Client: The target is a VapC family toxin from a type II toxin-antitoxin system in Thermodesulfobacteriota. Its sequence is: MSCLLDTHALLWTLFDPSRLGTKATDCIQNPDVTVSVSIVSLWEISLKYATGKLELSGVVPDDFPAIVRQSGFELLPIDACDAATFHHLPRMEHKDPFDRLIIWQAISHKLTLISHDSAFAAYRKLGLKVLW

The starting binder is a nanobody, numbered sequentially rather than by an antibody scheme: QVQLQESGGGLVQAGGSLRLSCAASGRFLFFLGMGWFRQAPGKEREFVAAINTLDGSTNYADSVKGRFTISRDNAKNTVYLQMNSLKPEDTAVYYCAARRLGGDEGSYQYWGQGTQVTVSS

This is the structural model for those sequences.
């Protein structure tokens, strides 16, 4: 099984893992599971930090590539195919471009998305697997 | 669960050296800082040394400056304390400690069980 964290799940895993759901916790603690982090999440963190929407204590967004690598996550880039085919993802009610890109990566790479956001349930009919 | 395990303690003559190790176990760990504390019988636990994992900067208690060196293996969640020119006053249980992201500076959330260091005269 391979999982992809959304941005909030990444931050909770790093800063306050007690906030993870029970199934999410069981999944990421399984040594047979590969856990990925999208570069989209790193971009979202940097943007939200710059606009004051996210506060980081003791670190800055520049540190996150090293934090992700040292934590043992796999860093998932956006490949050309993911970028070119993104138009196949219906907009639905969800408008956040970072979330939509992460959802598309999860569908395209057949990764189980770890997310608390109930709005992502609408994408299950498009093949998204969501766990919390 | 995060577990810290110290090793390398023991009995040593004054003027001698010991090297303590501390290894962390668990998945998806990142510690903003790792360090060492010690507690002698009848005394409060005191700070010994710390290292910042992002920039490698170090900090030492005055009583050990110049004699002790903290270092970290960047490829592993392992921290070391090289203790040289040991004195009987260094006799204590040495505890490894780690600070996670979001913790206050000087506040450590994870602690080892301790390793005894005894320096005989």
């Amino acid at each position: 099984m391979s999982c992809l964290l959304d941005t909030h799940a990444l931050l909770w895993t790093l800063f306050d893992p007690s906030r993870l759901g029970t199934k999410a916790t069981d999944c990421i603690q399984n040594p047979d599971v590969t856990v990925s982090v999208s570069i989209v999440s790193l971009w979202e963190i940097s943007l939200k930090y710059a606009t004051g929407k996210l506060e980081l204590s003791g670190v800055v967004p520049d540190d996150f590539p090293a934090i992700v690598r040292q934590s043992g996550f796999e860093l998932l880039p956006i490949d050309a195919c993911d970028a070119a085919t993104f138009h196949h993802l219906p907009r639905m009610e969800h408008k956040d471009p970072f979330d939509r890109l992460i959802i598309w990566q999860a569908i395209s790479h057949k990764l189980t998305l770890i997310s608390h956001d109930s709005a992502f349930a609408a994408y299950r009919k498009l093949g998204l697997k969501v766990l919390w | 669960q995060v577990q810290l395990q110290e090793s390398g303690g023991g009995l040593v003559q004054a003027g001698g050296s010991l090297r303590l190790s501390c290894a962390a176990s668990g998945r998806f760990l990142f510690f903003l800082g790792m360090g060492w504390f010690r507690q002698a019988p009848g005394k409060e636990r005191e700070f010994v040394a710390a290292i910042n994992t992002l920039d490698g900067s170090t900090n030492y208690a005055d009583s050990v400056k110049g004699r002790f060196t903290i270092s970290r293996d960047n490829a592993k969640n392992t921290v070391y304390l090289q203790m040289n020119s040991l004195k009987p006053e260094d006799t204590a249980v040495y505890y490894c400690a780690a600070r996670r992201l979001g913790g206050d500076e000087g506040s450590y959330q994870y602690w080892g069980q301790g390793t005894q260091v005894t320096v005989s005269s």

Where does it sit?

Consultant: On a site spanning helices, loops and a strand, including target L14, F15, I28 to V35, S57 to V59, and D63 to F73. Every structure and binding change here is a computational prediction, not an observation. Each round is compared with the reference, the best design so far.

Client: If F30R+L32F+R100Y were the only difference from the start, would binding stay the same?

Consultant: No, it is predicted to fall sharply. In the reference, binder F30 rests against target I67 and Q70, binder L32 meets target G58 and V59, and binder R100 grazes target F15. The variant cannot be placed reliably. A charge beside target I67 may be unfavorable, but no single change can be blamed.

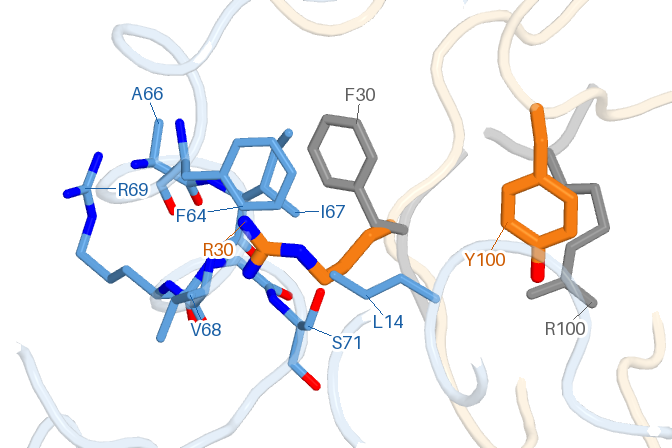
F30R+R100Y is overlaid on the reference pose, with old side chains gray, new ones orange, and target residues including L14, I67 and Q70 blue. In every panel, a dashed line is a polar contact in that particular model; the text goes by what most predictions agree on, which may be fewer bonds.

Client: Is binding preserved with F28S?

Consultant: No, predicted binding is reduced. In CDR1, binder F28 nestles among target I28, V35, G72 and F73. Serine adds hydrogen bonds to the backbone of target I28 and S71 but loses target V35 and G72, suggesting it is too small for this pocket.

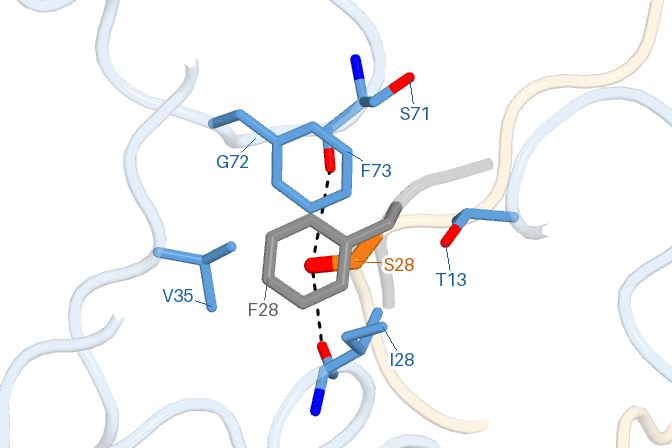
F28S is shown with target I28, V35, S71, G72 and F73.

Client: How does F28R+L29T+R99I alter the interaction?

Consultant: Modelled binding is about the same, so the reference stays. Binder R28 keeps most of the ring's packing and hydrogen-bonds to the backbone of target I28, N30, V33 and G72, so a long side chain may substitute for a ring. Binder T29 only brushes target S71, and binder position 99 makes no lasting contact either way.

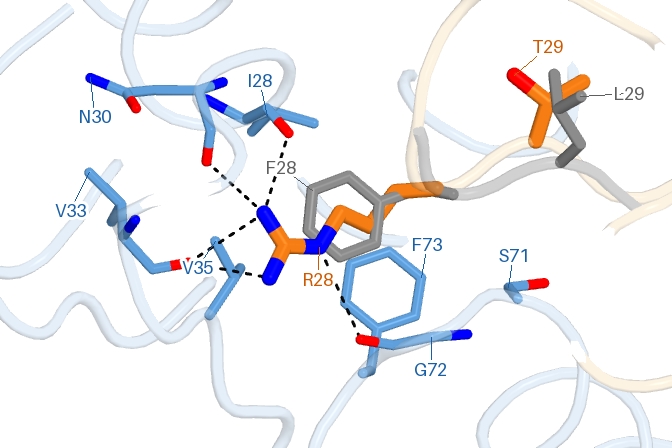
F28R+L29T is shown with target I28, N30, V33, V35 and G72.

Client: Is T53S+R100E+L101A tolerated without loss of affinity?

Consultant: No, predicted affinity drops steeply. In the reference, binder L101 in CDR3 lies against target L14, F15 and I67, while binder T53 and R100 hardly reach the target. The variant has no dependable pose. Lost hydrophobic bulk or the charge reversal could contribute.

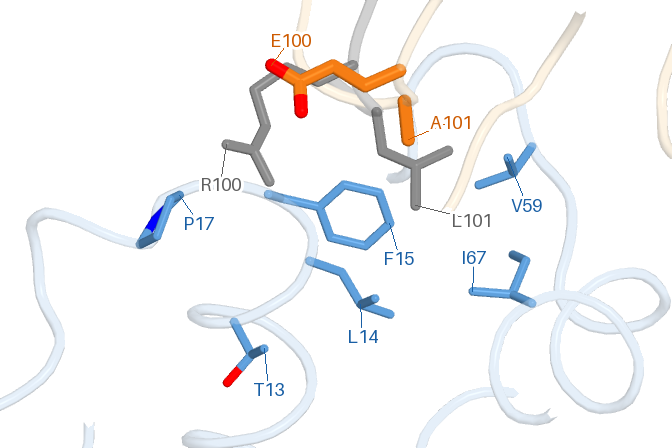
R100E+L101A is shown with target L14, F15, P17 and I67.

Client: With L32Q alone, would binding remain the same?

Consultant: No, it is expected to decrease. Binder L32 covers target G58 and V59, whereas glutamine hydrogen-bonds to that glycine's backbone. The bond apparently does not repay the lost nonpolar contact.

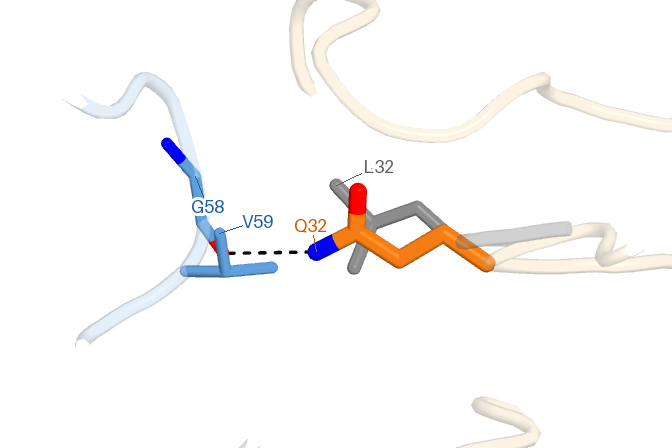
L32Q is shown with target G58 and V59.

Client: Does the L101N variant preserve binding?

Consultant: Yes, and predicted binding improves, making this the reference. Binder residue 101 leaves target L14, F15 and I67 for target S57. Binder R100 now leans on target F15, and binder F28 gains a backbone hydrogen bond to target Q29. The benefit may come from this wider rearrangement.

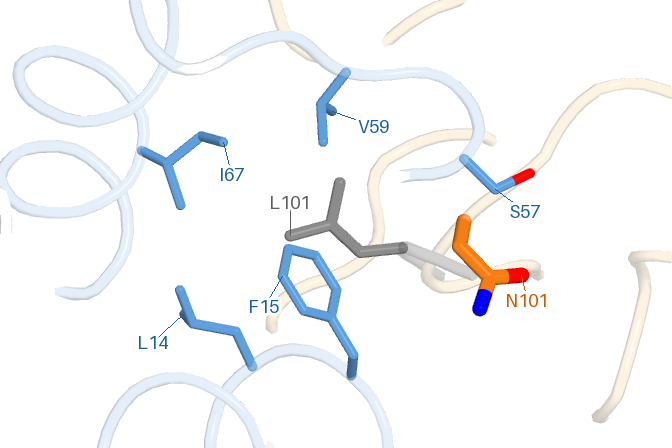
L101N is shown with target L14, F15, S57 and I67.

Client: What does L29T do to the interaction?

Consultant: It greatly diminishes it in the model. Neither leucine nor threonine at this CDR1 position touches the target consistently, so the contacts do not explain the loss.

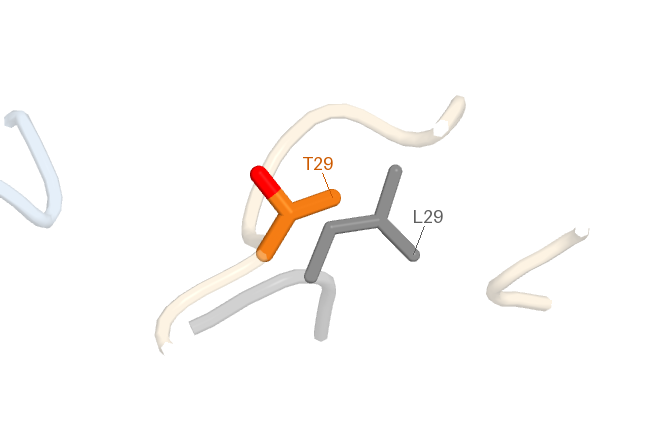
L29T is shown with no target residue near enough to draw.

Client: Is G103A tolerated?

Consultant: No, computed affinity is lower. The new CDR3 alanine skims target S57, while binder N101 loses its packing there and binder G102 its backbone hydrogen bond. Glycine's flexibility may help its neighbors settle against that serine.

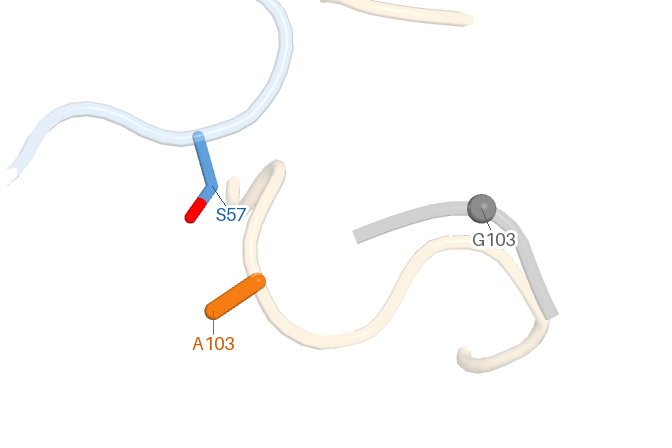
G103A is shown near target S57, with the old binder overlaid on the new pose.

Client: Would T53L+L54Q+N101S leave binding unchanged?

Consultant: No, a large decrease is predicted. In the reference's CDR2, T53 grazes target Q70 and L54 sits against target D63 and I67, while binder N101 meets target S57. Making position 54 polar might cost packing, but the variant's placement is uncertain and the changes cannot be separated.

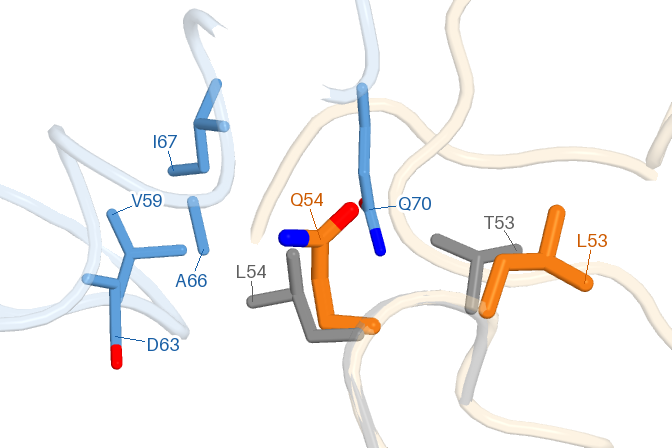
T53L+L54Q is overlaid on the reference pose near target D63, I67 and Q70.

Client: Is binding preserved with F28Y+L29T+Q109D?

Consultant: Preserved and improved, by prediction, so these changes join L101N in the reference. The pose shifts. Binder F28 has been lying against target T13, P17, L20, T25, I28 and Q29. Tyrosine returns to the pocket of target I28, V35, G72 and F73, where its hydroxyl bonds to the V35 backbone.

Binder R27 trades a salt bridge with target D26 for hydrogen bonds along target I28 to N30, and binder N101 leaves target S57. Binder T29 brushes target S71, and binder D109 makes no stable contact. Tyrosine is a plausible contributor, but this round does not isolate it.

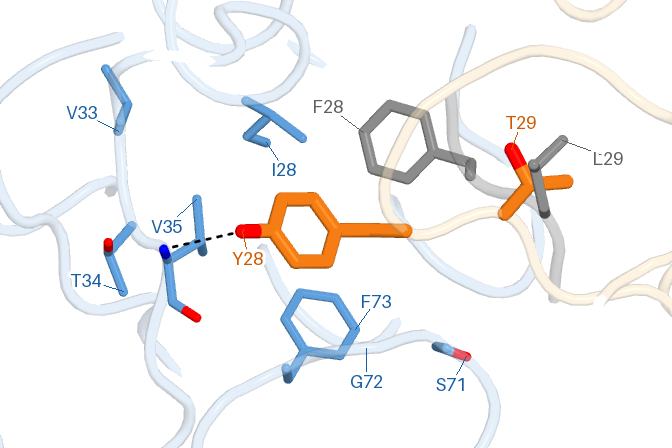
F28Y+L29T is shown with target I28, V35, S71 and F73, with the old binder overlaid on the new pose.

Client: How does L32S affect the interaction?

Consultant: It is predicted to weaken greatly, and no reliable pose emerges. Serine is probably too small and polar to replace leucine against target G58 and V59.

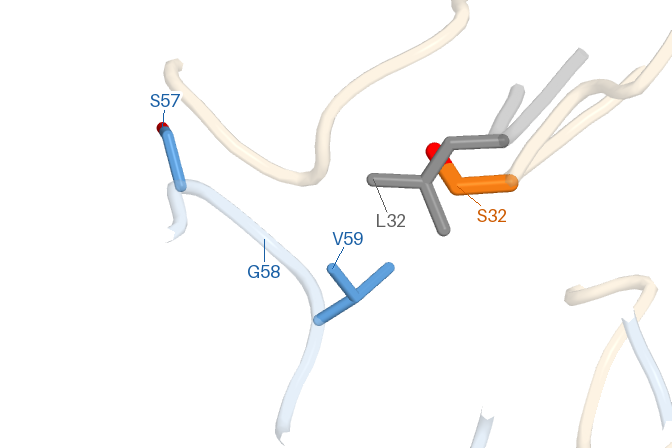
L32S is shown with target S57, G58 and V59.

Client: Can the binder take T29S without losing affinity?

Consultant: No, the predicted loss is large. Both side chains merely graze target S71, so the contacts leave this unexplained.

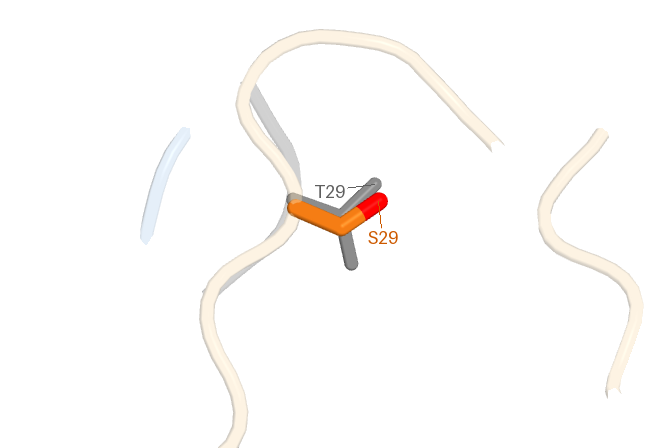
T29S is shown with no target residue near enough to draw.

Client: If only G102Q differed, would binding hold steady?

Consultant: No, modelled binding falls sharply. Binder G102 hydrogen-bonds to target S57 through its backbone, and the variant cannot be positioned with confidence. A side chain may crowd that close approach or disfavor the loop's shape.

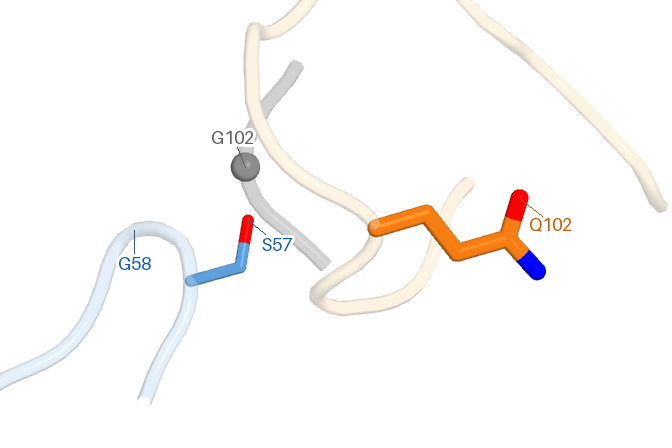
G102Q is overlaid on the reference pose near target S57 and G58.

Client: Does Y28K+N101L+G103A preserve binding?

Consultant: No, it is predicted to be much reduced. Binder K28 keeps the pocket packing but lacks tyrosine's bond to target V35, and binder R27 loses its bonds to target I28 and N30. Binder A103 loses glycine's faint touch on target S57. Binder L101 reaches target L14, F15 and I67, where asparagine meets only F15. The added packing apparently cannot offset the losses, though each change's share is unknown.

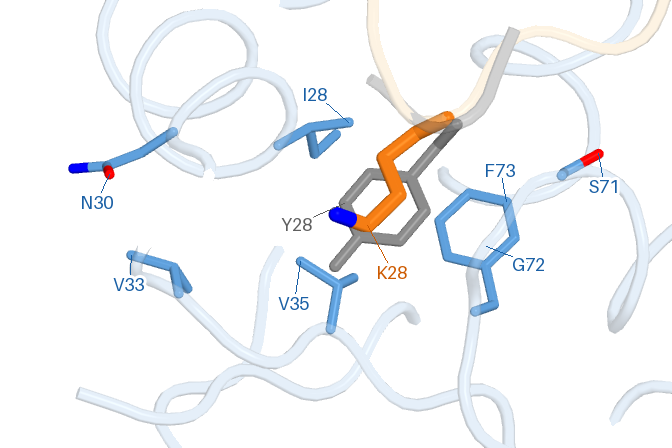
Y28K is shown with target I28, N30, V35, G72 and F73.

Client: How does L32K alter the interaction?

Consultant: It is greatly diminished in the prediction, with no trustworthy pose. Leucine's seat on target G58 and V59 presumably offers nothing to balance lysine's charge.

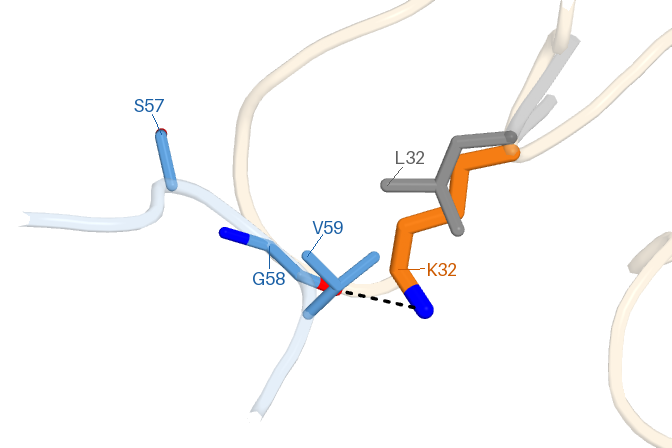
L32K is shown with target S57, G58 and V59.

Client: Which design comes out best?

Consultant: F28Y+L29T+L101N+Q109D, which has a confidently modelled interface and is predicted to bind far better than the start: QVQLQESGGGLVQAGGSLRLSCAASGRYTFFLGMGWFRQAPGKEREFVAAINTLDGSTNYADSVKGRFTISRDNAKNTVYLQMNSLKPEDTAVYYCAARRNGGDEGSYDYWGQGTQVTVSS

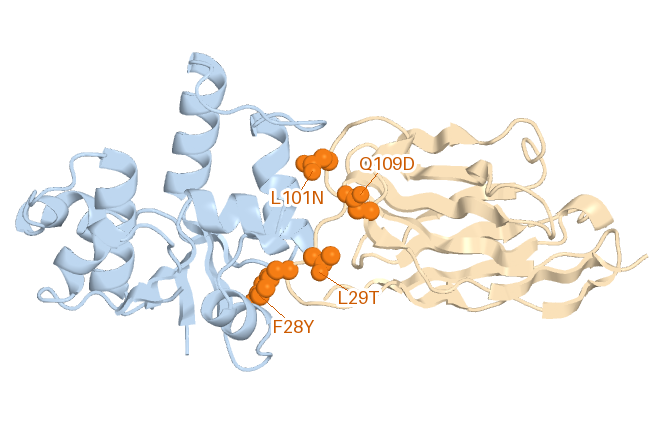
The final complex shows the target in pale blue and the binder in pale orange, with side chains that differ from the start as orange spheres.

Client: What does this target want from a binder?

Consultant: The predictions favor hydrophobic packing combined with hydrogen bonds to the target's backbone. In CDR1, that means R27 bonding to target I28, N30 and V33, and a large residue 28, tyrosine in the best design, in the pocket by target V35 and F73. Aromatic binder F30 covers target L14, F15 and I67, and nonpolar binder L32 covers target G58 and V59. Binder L54 adds packing on target D63 and I67, and framework R72 bonds to target Q70.

In CDR3, they favor R100 and N101 beside target F15, and glycines at 102 and 103 near target S57. They disfavor serine at binder position 28, polar or charged residues at 32, and side chains on those glycines. Binder position 29 calls for caution, since it is sensitive despite scarcely touching the target.